# Reading a minibinder's interface with an endonuclease

The starting design is a helical minibinder of 63 residues, set against an endonuclease from candidate phyla bacteria. All structures and effects on binding described here are computed rather than measured.

Target sequence: MNDLKTKGQLGEQLAQERYLARGYQLKAKNFTIRGGEIDLVMQKADELVFVEVKVVDGIQDWTSYLSARKFQALERSIEAYCFREGWEESVRLDVVFIARGKVLEVYENVSNN

Starting binder: MEELFERLPSPEFQRLVSRLTPEERREVLERGERVYREHGASEEVVPPLIFILAELILRRRSQ

In silico complex, binder last:
């Protein structure tokens, strides 16, 4: 319980630092609505990148870690953020995989068909 | 790394993998192998990563 929350916060910081080093600016952390949350919102030029951080080490029940409900909540949260900010330019959802204090993989543009 | 699919006896994982095309299975395996090779990730880390990658691929194509 506490370990997962702490690892999540560290994972979010690691992901944030990776994007900052690549020229992105932090727009929001832990943006929350009823029924959804976005870990990070980053921006570079006219592209807004929503980041979901997945810590994949030390987890016993990881098969429930990313569900249809979680994706729907992410999509609702993205829409809410864009509406609140009046954002009409490009958006992207990335998933960042974290283990043992490192970014292992970034799966970019999950929601693009 | 193909043996990772065989070493993950979870019914949920097996059902998920069965929904992937052969090409998608190769992508998941290639990404998992790259993470293992480049980061020295333990067998403990690669299974959850490939499970989540498979979920992401399935959701992307359902659009």
């Amino acid at each position: 319980m506490n370990d997962l929350k702490t690892k999540g916060q560290l994972g979010e910081q690691l992901a944030q630092e990776r994007y900052l080093a690549r020229g992105y600016q932090l727009k929001a952390k832990n943006f929350t609505i009823r029924g959804g949350e976005i870990d990070l919102v980053m921006q570079k030029a006219d592209e807004l990148v929503f980041v979901e951080v997945k810590v994949v080490d030390g987890i016993q029940d990881w098969t429930s870690y990313l569900s249809a409900r979680k994706f729907q909540a992410l999509e609702r949260s993205i829409e809410a953020y864009c509406f609140r900010e009046g954002w009409e330019e490009s958006v992207r959802l990335d998933v960042v995989f974290i283990a043992r204090g490192k970014v292992l993989e970034v799966y970019e543009n999950v929601s693009n068909n | 790394m193909e043996e990772l699919f065989e070493r993950l006896p979870s019914p949920e994982f097996q059902r998920l993998v069965s929904r992937l095309t052969p090409e998608e299975r190769r992508e998941v395996l290639e990404r998992g192998e790259r993470v293992y090779r480049e980061h020295g990730a333990s067998e403990e880390v690669v299974p959850p990563l490939i499970f989540i990658l498979a979920e992401l691929i399935l959701r992307r194509r359902s659009q």

The binder's third helix lies across a largely hydrophobic target surface that includes W62, L66, F71, V95, F97 and Y107. Its second helix runs beside a target strand, where binder R31 and R34 form salt bridges with target E105. Each round makes one or more swaps in the template, the best design so far, and is judged against it.

## Along the third helix

What does R59Y/R60K do near the end of the third helix?

The pair is predicted to bind better and becomes the template. R59 rested on target A68 and F71; Y59 keeps F71, adds V110 and hydrogen-bonds to E75, so it plausibly benefits from combining a ring with a polar tip. K60 gives up arginine's hydrogen bond to target Y107 for one to the N109 backbone, and also touches V110.

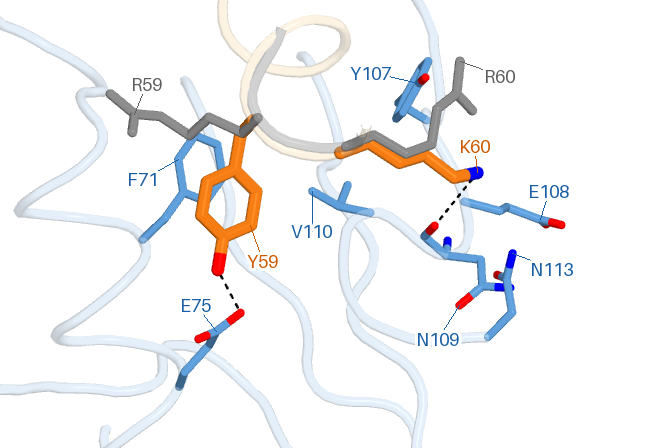
R59Y/R60K near target F71, E75, Y107 and V110, with old side chains gray, new ones orange and target residues blue. Each close-up shows one of several predicted models, with close polar atoms joined by dashes; the text counts only contacts that most of the models share.

How does E55Q fare, one turn earlier?

It comes out ahead in the prediction and is kept. E55 only grazed target L66 and F71, whereas Q55 lies against L66 and hydrogen-bonds to its backbone. The neutral amide, able to donate as well as accept a hydrogen bond, probably suits this spot better than a carboxylate.

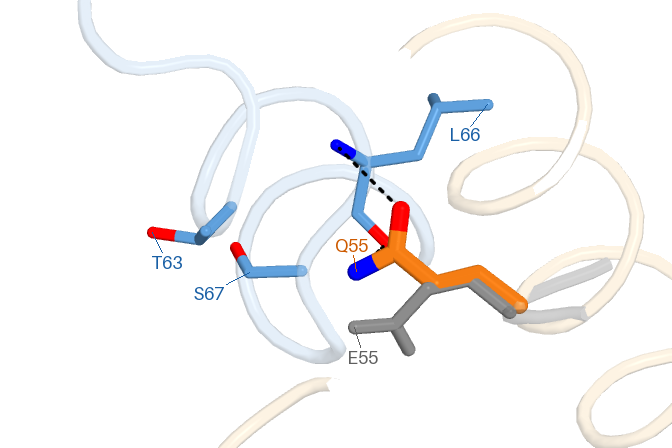
E55Q beside target T63, L66 and S67.

What follows from L49W/F51L/I57F/Y59V, all on the third helix?

Predicted binding is far worse, and the template stays. The old residues covered target F97, W62, Y107 and F71, among others. Valine cannot reproduce tyrosine's hydrogen bond to target E75, but no reliable complex emerges to show which swap matters.

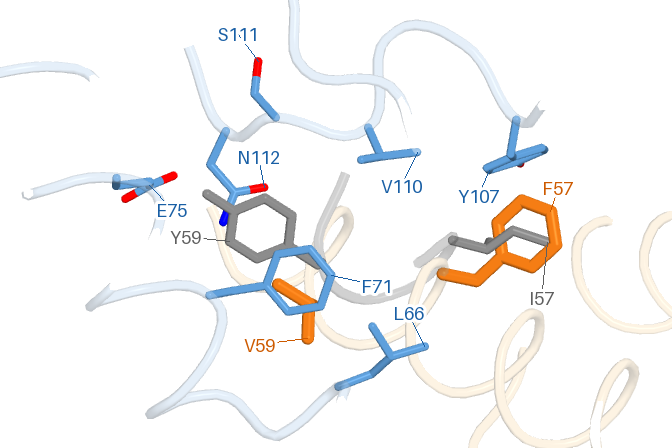
Y59V and I57F with target F71, E75, Y107 and V110.

## The rim and the hydrophobic center

What happens with L8E/E27K/E44A, spread over a loop and the second and third helices?

The set is predicted to be deleterious and is dropped. Glutamate at 8 loses leucine's contact with target W62, and lysine at 27 loses a faint touch on Y107. Position 44 skims target V56 either way. The lost hydrophobic contact may contribute, though it is not tested alone.

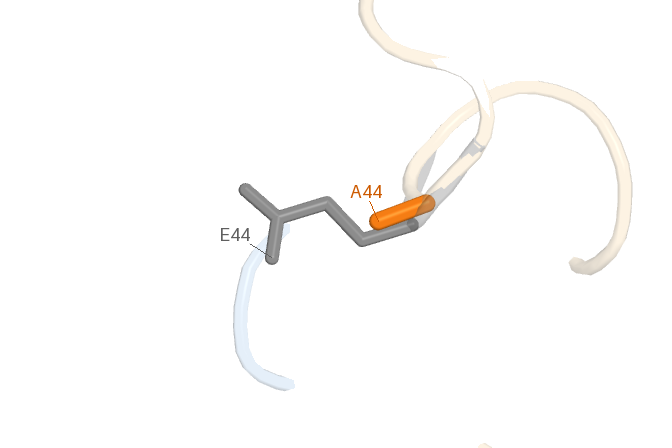
E44A, with no target residue near enough to be drawn.

How does the third helix take P48Q/L56I/I57V/R61S?

This design is predicted to bind better, and all four swaps carry forward. P48 sat on target W62; Q48 instead meets target V56 and hydrogen-bonds to the G58 backbone. I56 keeps leucine's hydrophobic partners except F71, V57 stays on target Y107, and S61 barely reaches the target. Binder E27 also gains a hydrogen bond to Y107. The new polar links may help, but no single swap can be credited.

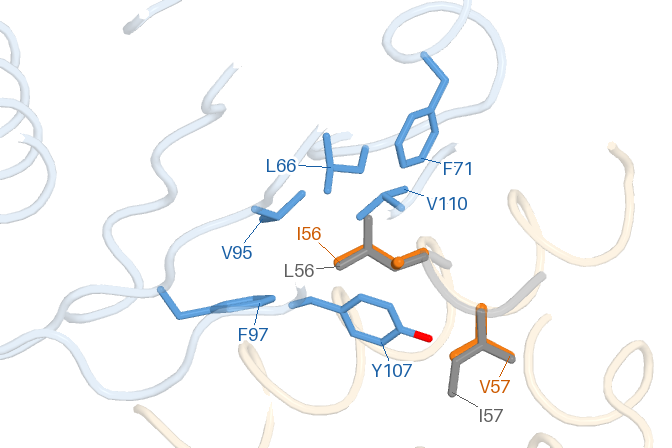
L56I and I57V against target L66, F71, V95, F97, Y107 and V110.

What does K60R, a return to the original residue, do?

It is predicted to be neutral, so lysine stays. K60 lay on target Y107 and V110, while R60 hydrogen-bonds to Y107 and touches N112. Either long, positive side chain seems acceptable, which suggests that Y59 supplied most of the first round's gain.

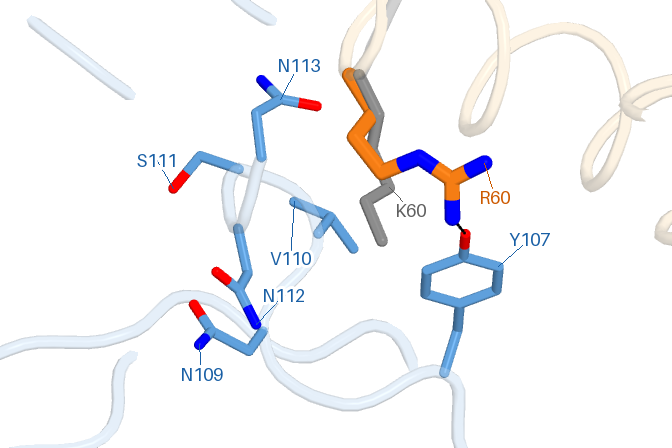
K60R near target Y107, V110 and N112.

What comes of H39Y/V45Y/I56M/S61H, across the second and third helices?

The combination falls far behind in the prediction and is discarded. H39 touched target L104, V45 met target V56, D57 and A99, and I56 occupied the hydrophobic center. Bulkier or longer replacements might crowd these sites, but the modelled placement is too uncertain to tell.

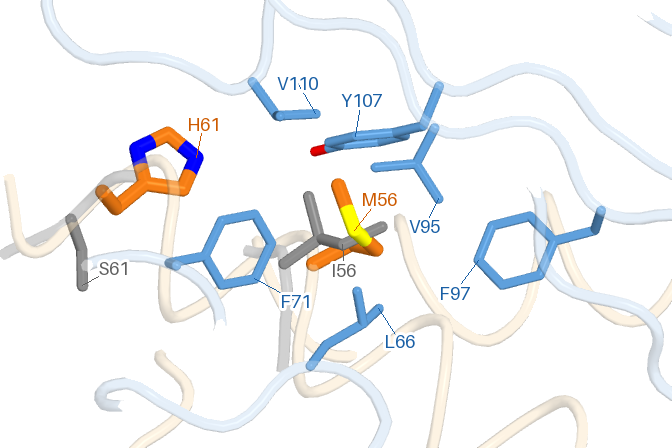
I56M and S61H, shown with target L66, V95, F97 and Y107.

How does I52V/L53I fare in the middle of the third helix?

Predicted binding is about the same, and the template is unchanged. Position 52 still meets target Y65, L66 and F97, and position 53 still meets F97 and Y107. These modest changes in aliphatic shape appear to be tolerated.

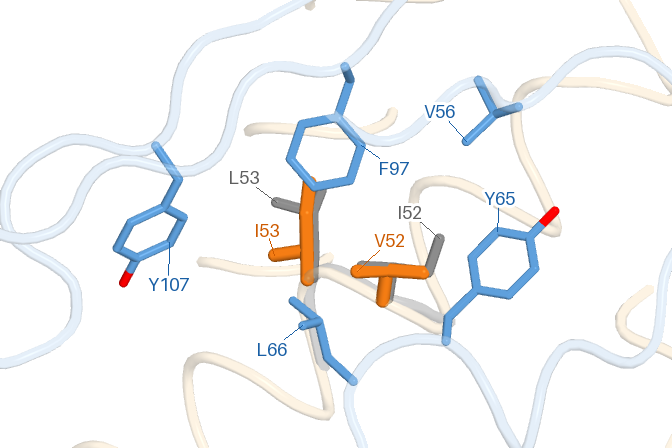
I52V/L53I facing target Y65, L66, F97 and Y107.

What does Q55Y do beside the target's long loop?

Tyrosine is predicted to bind worse, so glutamine remains. The ring lies on target L66 and S67, but the hydrogen bond to the L66 backbone disappears. Together with E55Q, this suggests that the amide's bond is worth more here than added bulk.

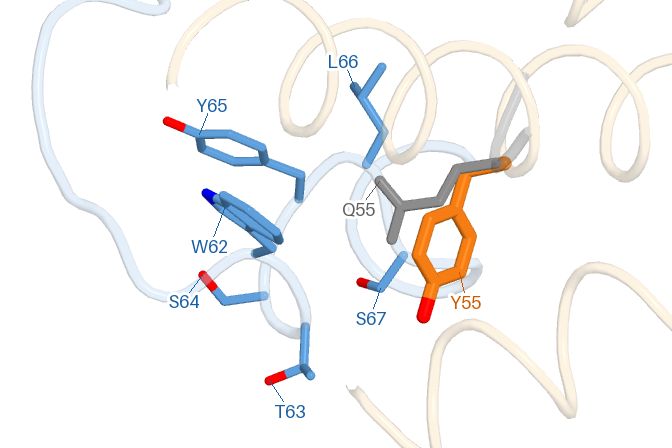
Q55Y alongside target Y65, L66 and S67.

What is the effect of V45I/L49A/I56F/Q63E, along the third helix and its tail?

The set is predicted to be strongly deleterious and is not kept. Alanine shortens the side chain that lay on target F97, while phenylalanine puts a rigid ring where isoleucine fitted among target L66, V95 and F97. Either could disturb packing, but without a dependable structure the cause remains open.

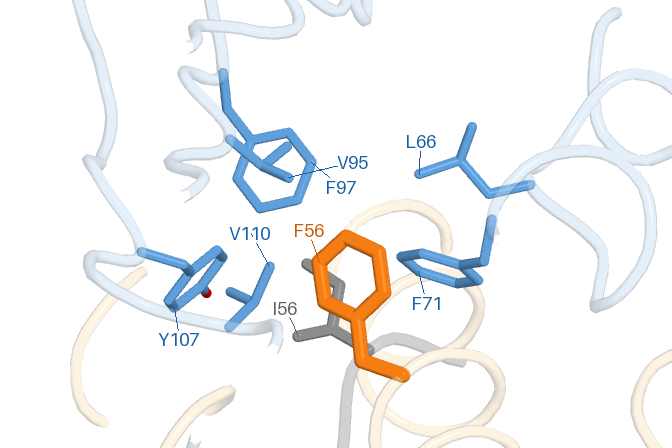
I56F amid target L66, F71, V95, F97 and Y107.

## Polar contacts and their surroundings

How does E27K/V35I/Y59F fare, spanning both contacting helices?

It is predicted to bind far worse, and the template holds. K27 loses glutamate's hydrogen bond and packing with target Y107. F59 keeps tyrosine's packing partners but lacks the hydroxyl that bonded to target E75, and I35 meets target L104 and E105 as valine did. The two missing hydrogen bonds are likely causes, though their shares cannot be separated.

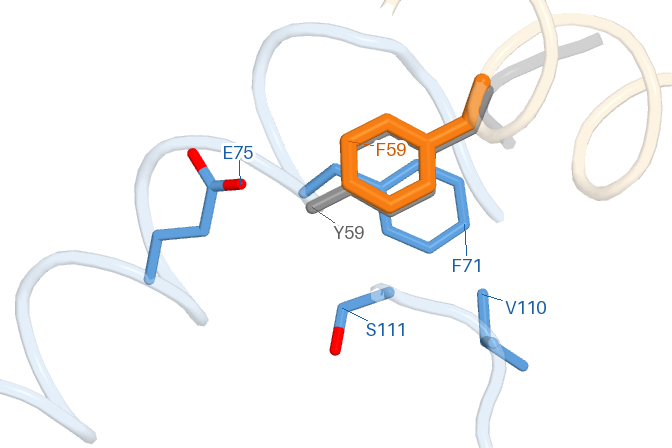
Y59F beside target F71, E75, V110 and S111.

What happens with K60W near the target's C-terminus?

It comes out behind in the prediction, so lysine is retained. Tryptophan leaves target Y107 and lies on E75, V110 and S111. Meanwhile binder I56 loses target F97 and Q55 loses its packing on L66, hinting that the large ring shifts the helix in a way the flexible lysine and arginine do not.

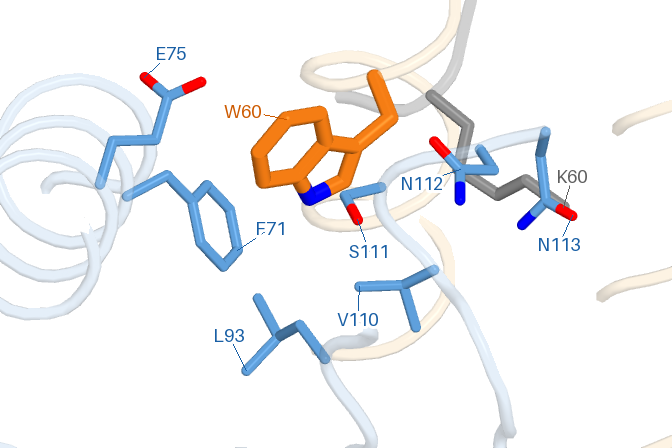
K60W near target E75, V110 and S111.

What does I52Q do at the edge of the hydrophobic surface?

Glutamine is predicted to be beneficial and joins the template. It meets target Y65, L66 and F97 just as isoleucine did, while binder L53 loses its contact with Y107. These contacts do not explain the gain, but the site evidently accepts a polar side chain.

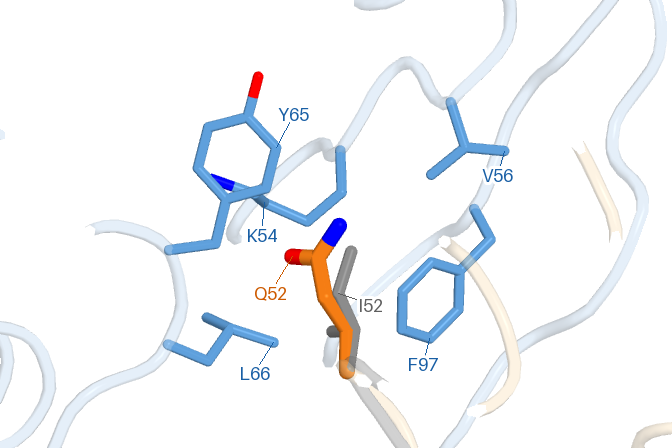
I52Q with target Y65, L66 and F97.

## The periphery and the packed core

How does E33R fare on the second helix?

The charge reversal is predicted to bind worse and is set aside. Neither residue makes steady contact with the target, and binder Q52 even gains a hydrogen bond to the target L66 backbone. The cost may be indirect, perhaps from adding positive charge near binder R31 and R34.

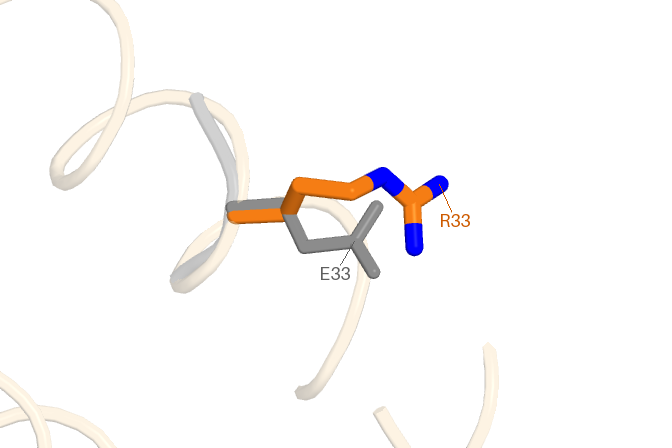
E33R, with no target residue within drawing range.

What follows from L8P/P47A/I50M, in the early loop and third helix?

The trio comes out ahead in the prediction and is adopted. None of these positions steadily touches the target, before or after. Elsewhere, binder H39 gains target K102, L53 regains Y107, and Q48 trades a backbone hydrogen bond with target V56 for one with D57. The swaps may subtly adjust how the helices sit.

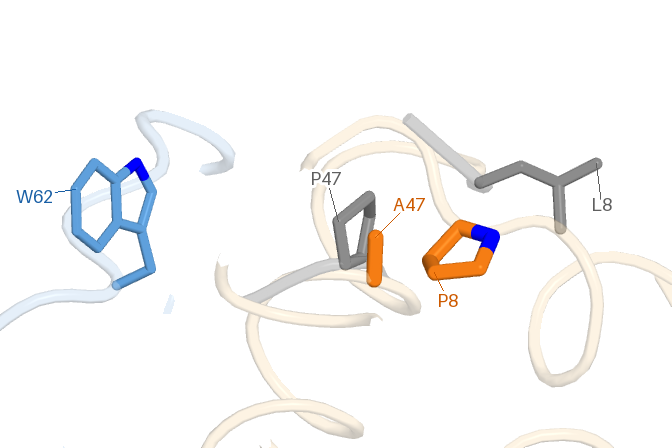
P47A and L8P, shown with target W62.

What does E27K/E44F/L49F/I56V do across the second and third helices?

This set is predicted to bind far worse and is not carried forward. K27 loses the hydrogen bond to target Y107, and the shorter V56 of the binder lets go of target L66, V95 and F97, though it picks up F71. F49 keeps target F97 and adds E105, while F44 only brushes the target loop. Thinner central packing and the lost bond plausibly both contribute.

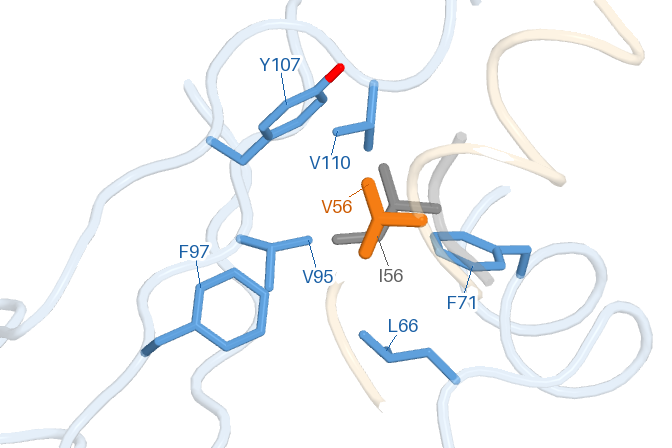
I56V with target L66, F71, V95, F97, Y107 and V110.

## What this target wants

The best design is the template that results from L8P/P47A/I50M. It is predicted to bind far better than the start, with a confidently modelled interface.

Its sequence: MEELFERPPSPEFQRLVSRLTPEERREVLERGERVYREHGASEEVVAQLMFQLAQIVLYKSSQ

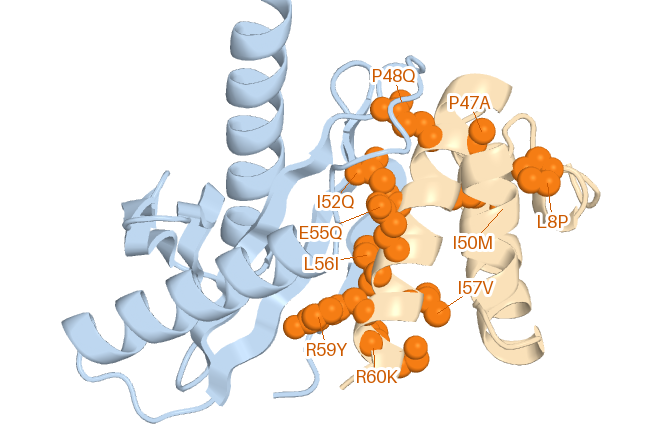
The whole final complex, with the target pale blue, the binder pale orange and side chains that differ from the start as orange spheres.

The predictions favor medium-sized aliphatic side chains at binder positions 49, 53, 56 and 57, covering the target surface around F97 and Y107. Around this core they favor glutamines at 48 and 55 that bond to the target's loop backbone, glutamine at 52, tyrosine at 59 reaching target E75, and lysine or arginine at 60. On the second helix, the best design holds target Y107 with E27, E105 with R31 and R34, and L104 with V35 and H39.

The predictions argue against tyrosine at 55, tryptophan at 60 and arginine at 33, each tested alone. Lysine at 27, replacing L49 or Y59, and methionine, phenylalanine or valine at 56 also look unfavorable, though that evidence comes only from combined swaps.